The target is a DUF1922 domain-containing protein from a Nitrososphaeria archaeon.

Target sequence: MRKRVYKVVLCKNCGHIQITYAENSYQCFRCGTIMELESSKIIFRTLDLKKAKEKLIDLKSIKQPEFKKLSGR

Starting antibody Fv, numbered sequentially along each chain: VH: EVQLVESGGGLVQPGGSLRLSCAASGFTISDYIIHWVRQAPGQGLEWVAYISVGSGRTSYADSVKGRFTISADTSKNTAYLQMNSLRAEDTAVYYCARVEPDEFGLTHEGGLTYWGQGTLVTVSS VL: DIQMTQSPSSLSASVGDRVTITCRASQSVSDLFAWYQQKPGKAPKLLIYSTDDLASGVPSRFSGSRSGTDFTLTISSLQPEDFATYYCQQFSSSSQTATFGQGTKVEIK

All structures and binding effects described here are computed, not measured.

Q: What happens when heavy Pro101 goes to Arg and heavy Leu106 to Phe, both in CDR-H3?

A: Predicted affinity rises sharply, and both replacements are kept. Arg101 lies against target Phe29, as the proline did. Leu106 touched target Tyr21 and Leu49, whereas Phe106 has no steady partner in this model. Elsewhere, light Asp31 and Ser50 pick up target Arg2. The contacts at the replaced positions do not explain so large a gain, and neither replacement can be credited alone.

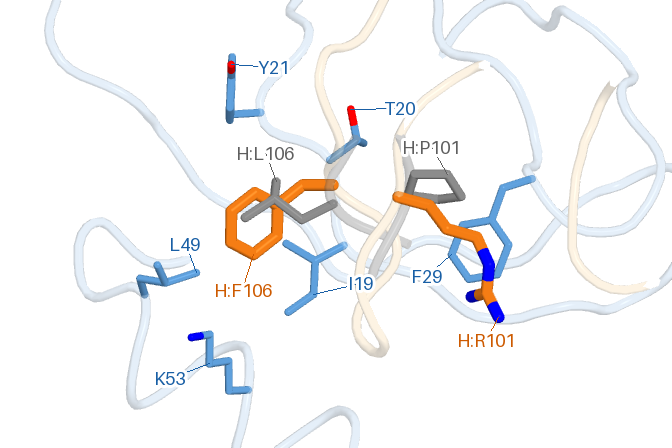
Heavy Pro101 to Arg and Leu106 to Phe near target Tyr21, Phe29 and Leu49, with old side chains gray, new ones orange and target residues blue. Throughout, dashed lines are the polar contacts of just the one model drawn; the text goes by what most predictions agree on, which may be fewer bonds.

Q: How does the design respond to heavy Ser52 to Ala with heavy Gly54 to Glu, in CDR-H2?

A: The modelled interface improves, and this pair is carried forward too. Ala52 stays against target Cys31 but gives up the serine's hydrogen bond to the backbone of target Arg30, which heavy Ser55 now supplies. Glu54 leans on Arg30, where glycine had no steady contact. An acid beside an arginine is plausibly favorable, although no salt bridge appears.

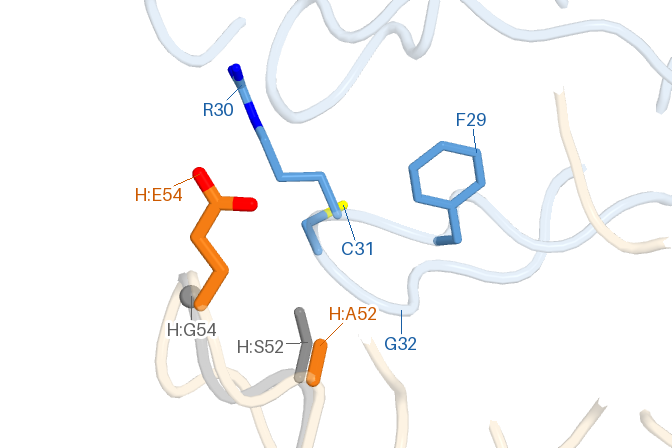
Heavy Ser52 to Ala and Gly54 to Glu beside target Arg30 and Cys31.

Q: What comes of heavy Arg101 to Trp in CDR-H3, together with light Tyr49 to Ile in the framework?

A: The pair is predicted to destabilize the complex severely and is dropped. Trp101 still meets target Phe29, while Ile49 only grazes target Tyr21 and loses the tyrosine's faint contact with target Arg4. Heavy Ser55 loses its bond to target Arg30, and heavy Phe106 leaves target Gln27, which it had reached by this stage. The bulky indole may disturb its neighbors, but the light replacement could also be responsible.

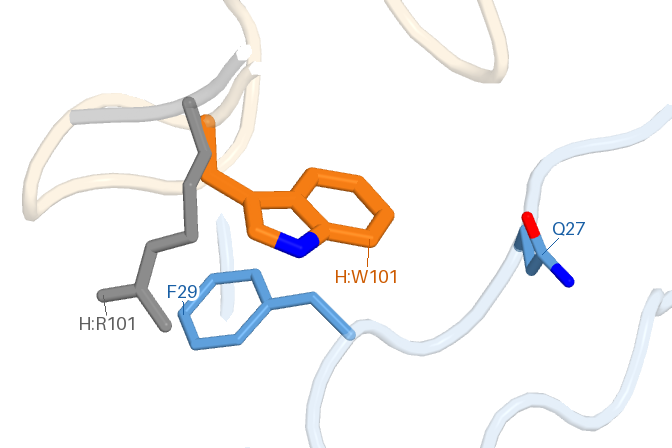
Heavy Arg101 to Trp near target Gln27 and Phe29.

Q: Does light Thr97 to Asn, in CDR-L3, make a difference?

A: Predicted affinity holds about level, so the best design so far stays. Both small polar side chains merely brush target Ile34, which suggests a peripheral position. A few contacts elsewhere lapse, including the hydrogen bond from light Ser93 to target Glu36, at no evident net cost.

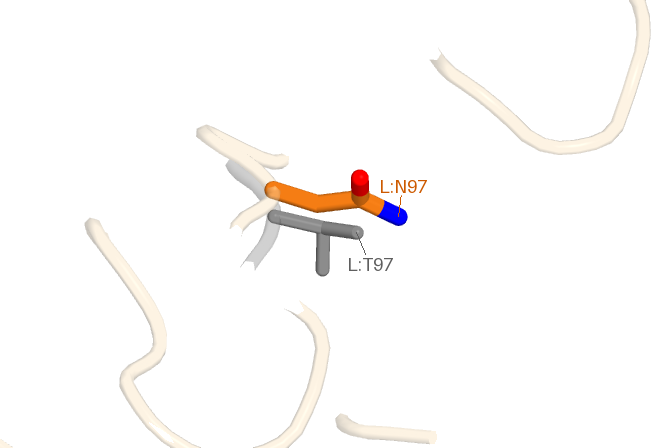
Light Thr97 to Asn, with no target residue close enough to be drawn.

Q: What about light Asp31 to Leu in CDR-L1, with light Ser50 to Gln in CDR-L2?

A: The modelled interface is essentially no better or worse, and neither replacement is kept. Asp31 lay along target Ala22 to Asn24 and hydrogen-bonded to the backbone of Glu23 and Asn24. Leucine's side chain cannot form such bonds, leaving a main-chain bond and packing with Asn24. Gln50 loses the backbone bond to target Arg2 but extends beyond target Tyr21 to Ala22. Losses and gains may cancel.

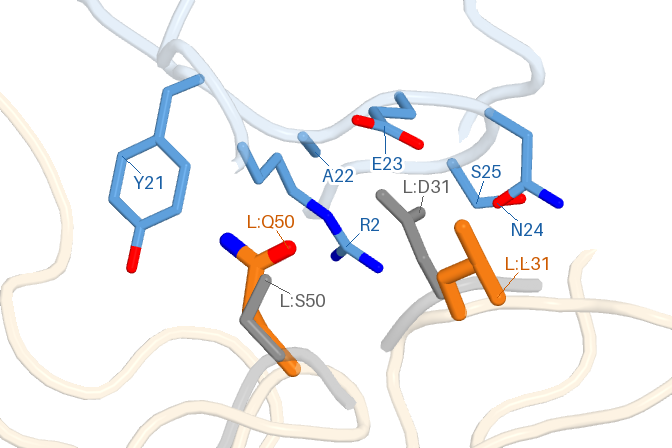
Light Asp31 to Leu and Ser50 to Gln with target Arg2 and Tyr21 through Asn24.

Q: How does light Ser30 to Leu fare in CDR-L1?

A: Predicted affinity falls, and the serine stays. It hardly reached target Asn24 and Ser25, whereas leucine presses against Ser25. Meanwhile, CDR-H3 loses packing with target Ile19, Thr20 and Gln27. One reading is that a larger hydrophobic group gains little on this polar patch and shifts the antibody enough to loosen contacts elsewhere.

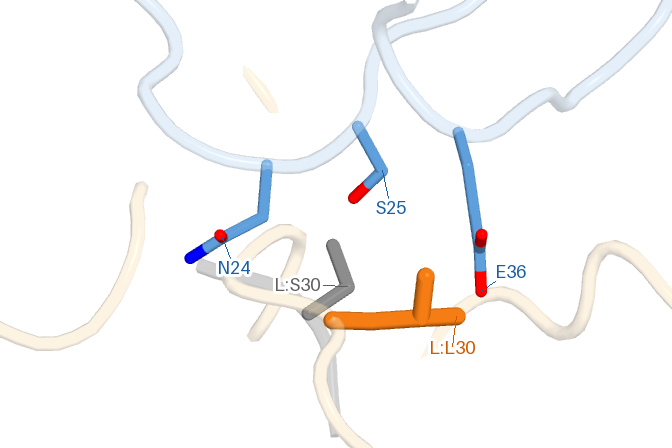
Light Ser30 to Leu near target Asn24 and Ser25.

Q: What is the effect of light Ser50 to Met in CDR-L2?

A: This replacement is predicted to stabilize the complex and joins the best design so far. Met50 retains the backbone hydrogen bond to target Arg2 and the contact with target Tyr21, and adds packing on Ala22. Its flexible, nonpolar side chain probably suits the ring and methyl group there. Glutamine also reached Ala22, but without the Arg2 bond and alongside another replacement, so the comparison is imperfect.

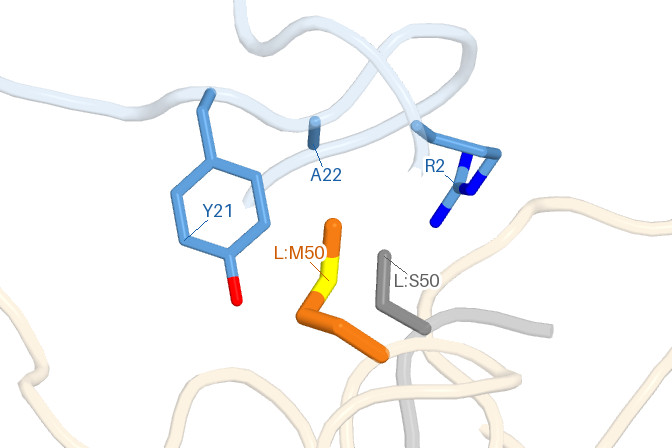
Light Ser50 to Met with target Arg2, Tyr21 and Ala22.

Q: What follows from heavy Arg57 to His in CDR-H2, combined with light Asp31 to Leu?

A: The modelled interface deteriorates, so both are set aside. His57 preserves the packing and hydrogen bond with target Cys31, but the shorter side chain no longer reaches target Thr33. Leu31 again forfeits the aspartate's bonds to the backbone of target Glu23 and Asn24. That replacement was tolerated with light Gln50, so the cost here could come from His57, from the different partner at light 50, or from both.

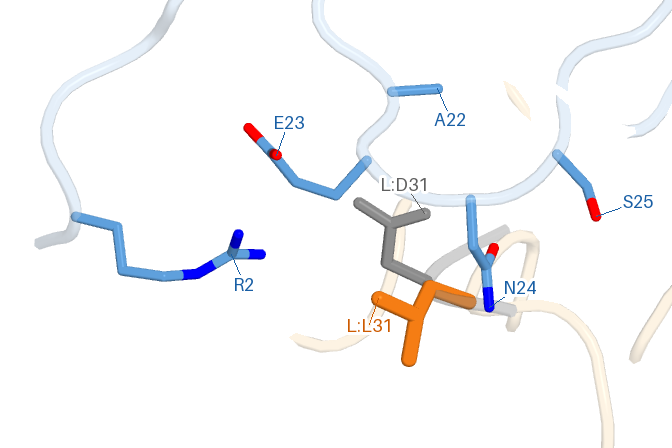
Light Asp31 to Leu beside target Ala22, Glu23 and Asn24.

Q: How do heavy Asp102 to Glu and heavy Phe104 to Ser play out in CDR-H3?

A: Predicted affinity drops, and the pair is not adopted. Phe104 nestled against target Ile19 and the helix residues Lys53, Leu56 and Ile57, with a backbone-to-backbone hydrogen bond to Ile19. Serine keeps only the Lys53 contact. Glu102 forms a salt bridge with Lys53, where aspartate had just skimmed target Leu70 and Arg73, and heavy Phe106 moves onto Ile19. These gains apparently cannot make up for the lost aromatic packing.

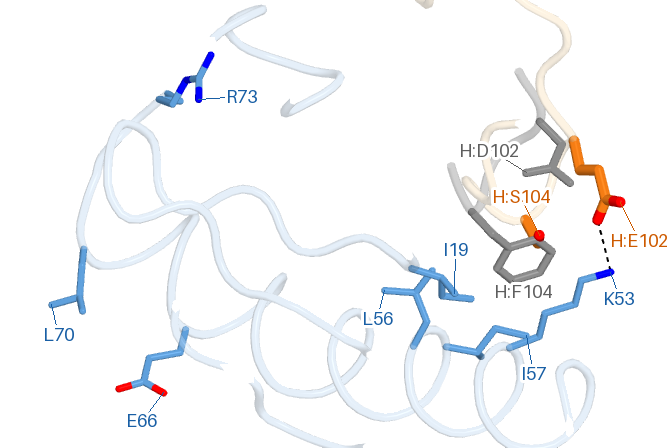
Heavy Phe104 to Ser and Asp102 to Glu with target Ile19, Lys53, Leu56 and Ile57.

Q: Where does light Thr51 to Ile, in CDR-L2, leave the design?

A: The predicted stability of the complex is about unchanged, and threonine remains. It had no steady contact, and isoleucine only just reaches target Arg2. The extra hydrophobic surface seems to find little to cover.

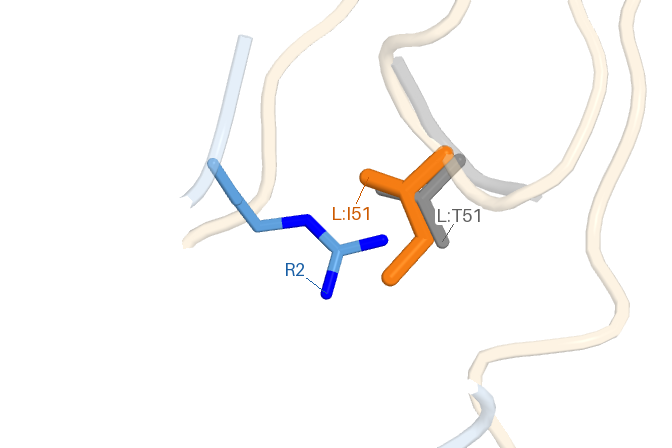
Light Thr51 to Ile near target Arg2.

Q: And light Thr51 to Gln, paired with light Ser92 to Asn in CDR-L3?

A: Little changes in predicted affinity, and the best design so far stands. Gln51 grazes target Arg2, as isoleucine did, and Asn92 is as loosely associated with target Ile34 as serine was. Both positions appear too marginal for these replacements to matter much.

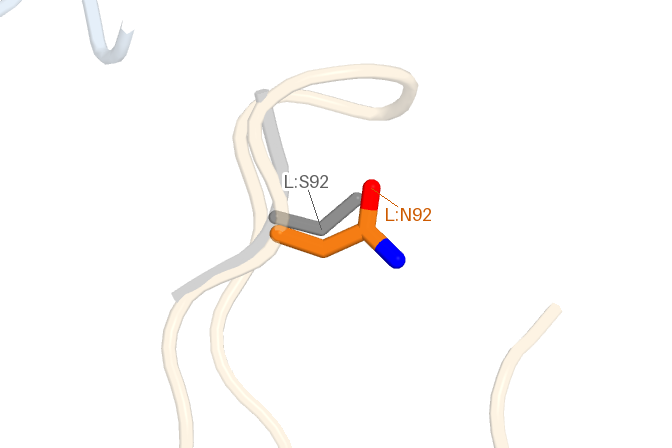
Light Ser92 to Asn, with no target residue within drawing range.

Q: What results from heavy Tyr32 to Asn in CDR-H1, with light Met50 to Ser?

A: Together they are predicted to destabilize the complex, and neither is retained. Tyr32 rested on target Phe29 and hydrogen-bonded to the backbone of target Ser71, and the smaller asparagine does neither. Ser50 adds a hydrogen bond to target Arg2 but loses Ala22. Serine has already compared unfavorably with methionine here, so the tyrosine's share of the loss is uncertain.

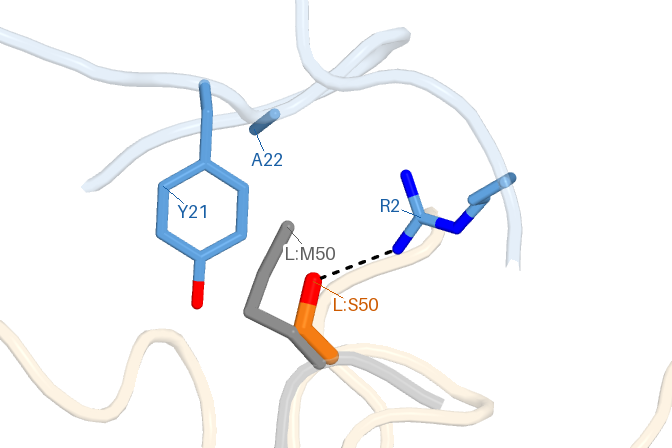
Light Met50 to Ser with target Arg2, Tyr21 and Ala22.

Q: What if light Met50 to Ser comes with heavy Asp102 to Ile instead?

A: The modelled interface deteriorates greatly, and the pair is discarded. This time Ser50 has no steady contact, and neighboring light Asp31 loses its packing on target Ala22 and Glu23. Ile102 lacks even the aspartate's slight contact with target Leu70 and Arg73. The fall is steeper than the methionine's earlier benefit would suggest, so Asp102 may help through its charge or by shaping CDR-H3, though no round tests it alone.

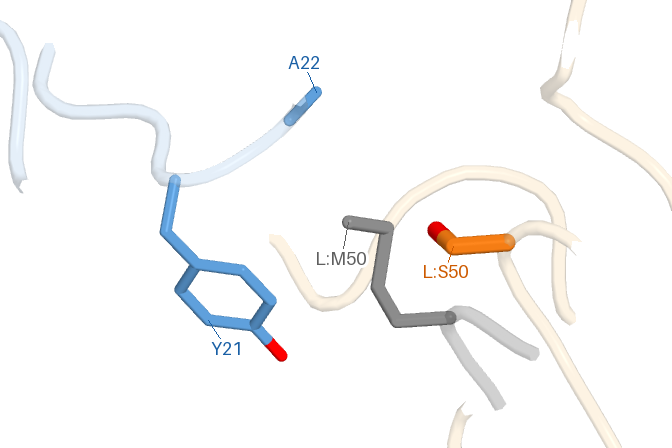
Light Met50 to Ser near target Tyr21 and Ala22.

Q: Do heavy Thr28 to Leu and heavy Asp31 to Asn, in CDR-H1, change the picture?

A: Predicted affinity stays much the same, and the original residues remain. Thr28 hydrogen-bonded to target Ser71 and heavy Asp31 touched target Leu70, while neither new residue holds a steady contact. These links to the end of the target chain probably contribute little.

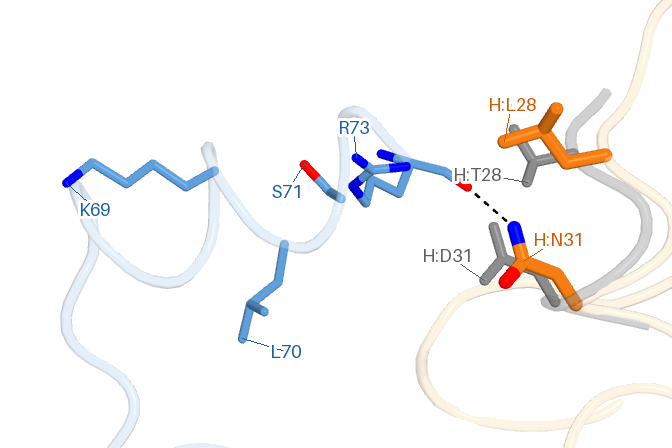
Heavy Thr28 to Leu and Asp31 to Asn near target Leu70 and Ser71.

Q: How does the complex take heavy Ala52 to Ser with heavy Phe104 to Gly?

A: Predicted affinity declines, and both replacements are left behind. Ser52 regains its hydrogen bond to the backbone of target Arg30. Gly104, with no side chain, loses target Ile19, Leu56 and Ile57 and scarcely meets Lys53. As with serine at 104, heavy Phe106 shifts to Ile19 and position 102 pairs with Lys53. The repeated pattern points to Phe104 as an anchor, although it was never replaced alone.

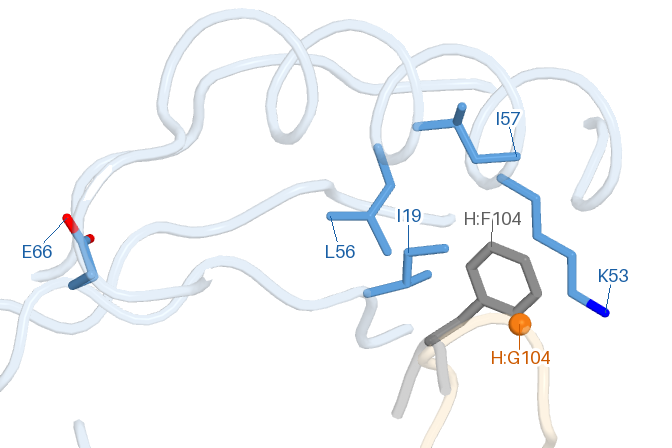
Heavy Phe104 to Gly with target Ile19, Lys53, Leu56 and Ile57.

Q: Which design comes out best overall?

A: It is the one from round seven, carrying heavy Ser52 to Ala, Gly54 to Glu, Pro101 to Arg and Leu106 to Phe, plus light Ser50 to Met. Its predicted affinity is far above that of the starting antibody, and its interface is modelled with confidence.

Its sequence: VH: EVQLVESGGGLVQPGGSLRLSCAASGFTISDYIIHWVRQAPGQGLEWVAYIAVESGRTSYADSVKGRFTISADTSKNTAYLQMNSLRAEDTAVYYCARVERDEFGFTHEGGLTYWGQGTLVTVSS VL: DIQMTQSPSSLSASVGDRVTITCRASQSVSDLFAWYQQKPGKAPKLLIYMTDDLASGVPSRFSGSRSGTDFTLTISSLQPEDFATYYCQQFSSSSQTATFGQGTKVEIK

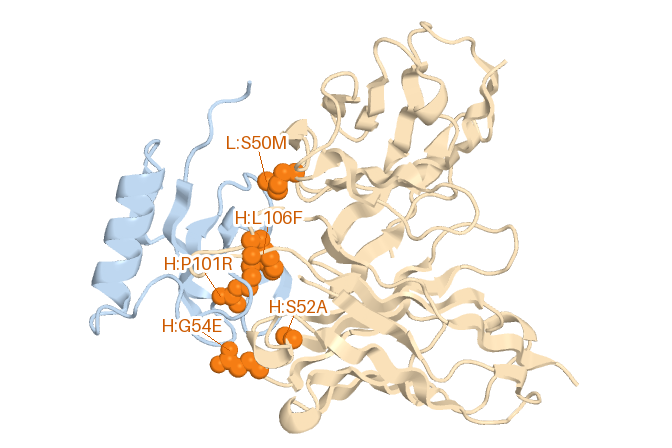
The whole final complex, with the target pale blue, the antibody pale orange and side chains that differ from the start as orange spheres.

Q: What does this target want from a binder?

A: The predictions favor a large hydrophobic side chain at heavy 104, covering target Ile19, Leu56 and Ile57, and heavy Tyr32, Arg101 and Phe106 gathered around target Phe29. In CDR-H2 they favor Ala52 with Glu54, while Ser55 and Arg57 hydrogen-bond to the backbone of target Arg30 and Cys31.

On the light chain, the clearest preference is methionine over serine at 50, against target Tyr21 and Ala22. The best model also has light Asp52 and Asp53 paired with target Arg2 and Arg4, light Asp31 along the target's Glu23 and Asn24 backbone, and CDR-L3 over target Ile34.

The predictions argue against leucine at light 30 and, on the evidence of paired replacements, against shrinking heavy 32, 57 or 104, isoleucine at heavy 102, and heavy Trp101 with light Ile49. The replacements tried at light 51, 92 and 97 and heavy 28 and 31 offer no predicted gain.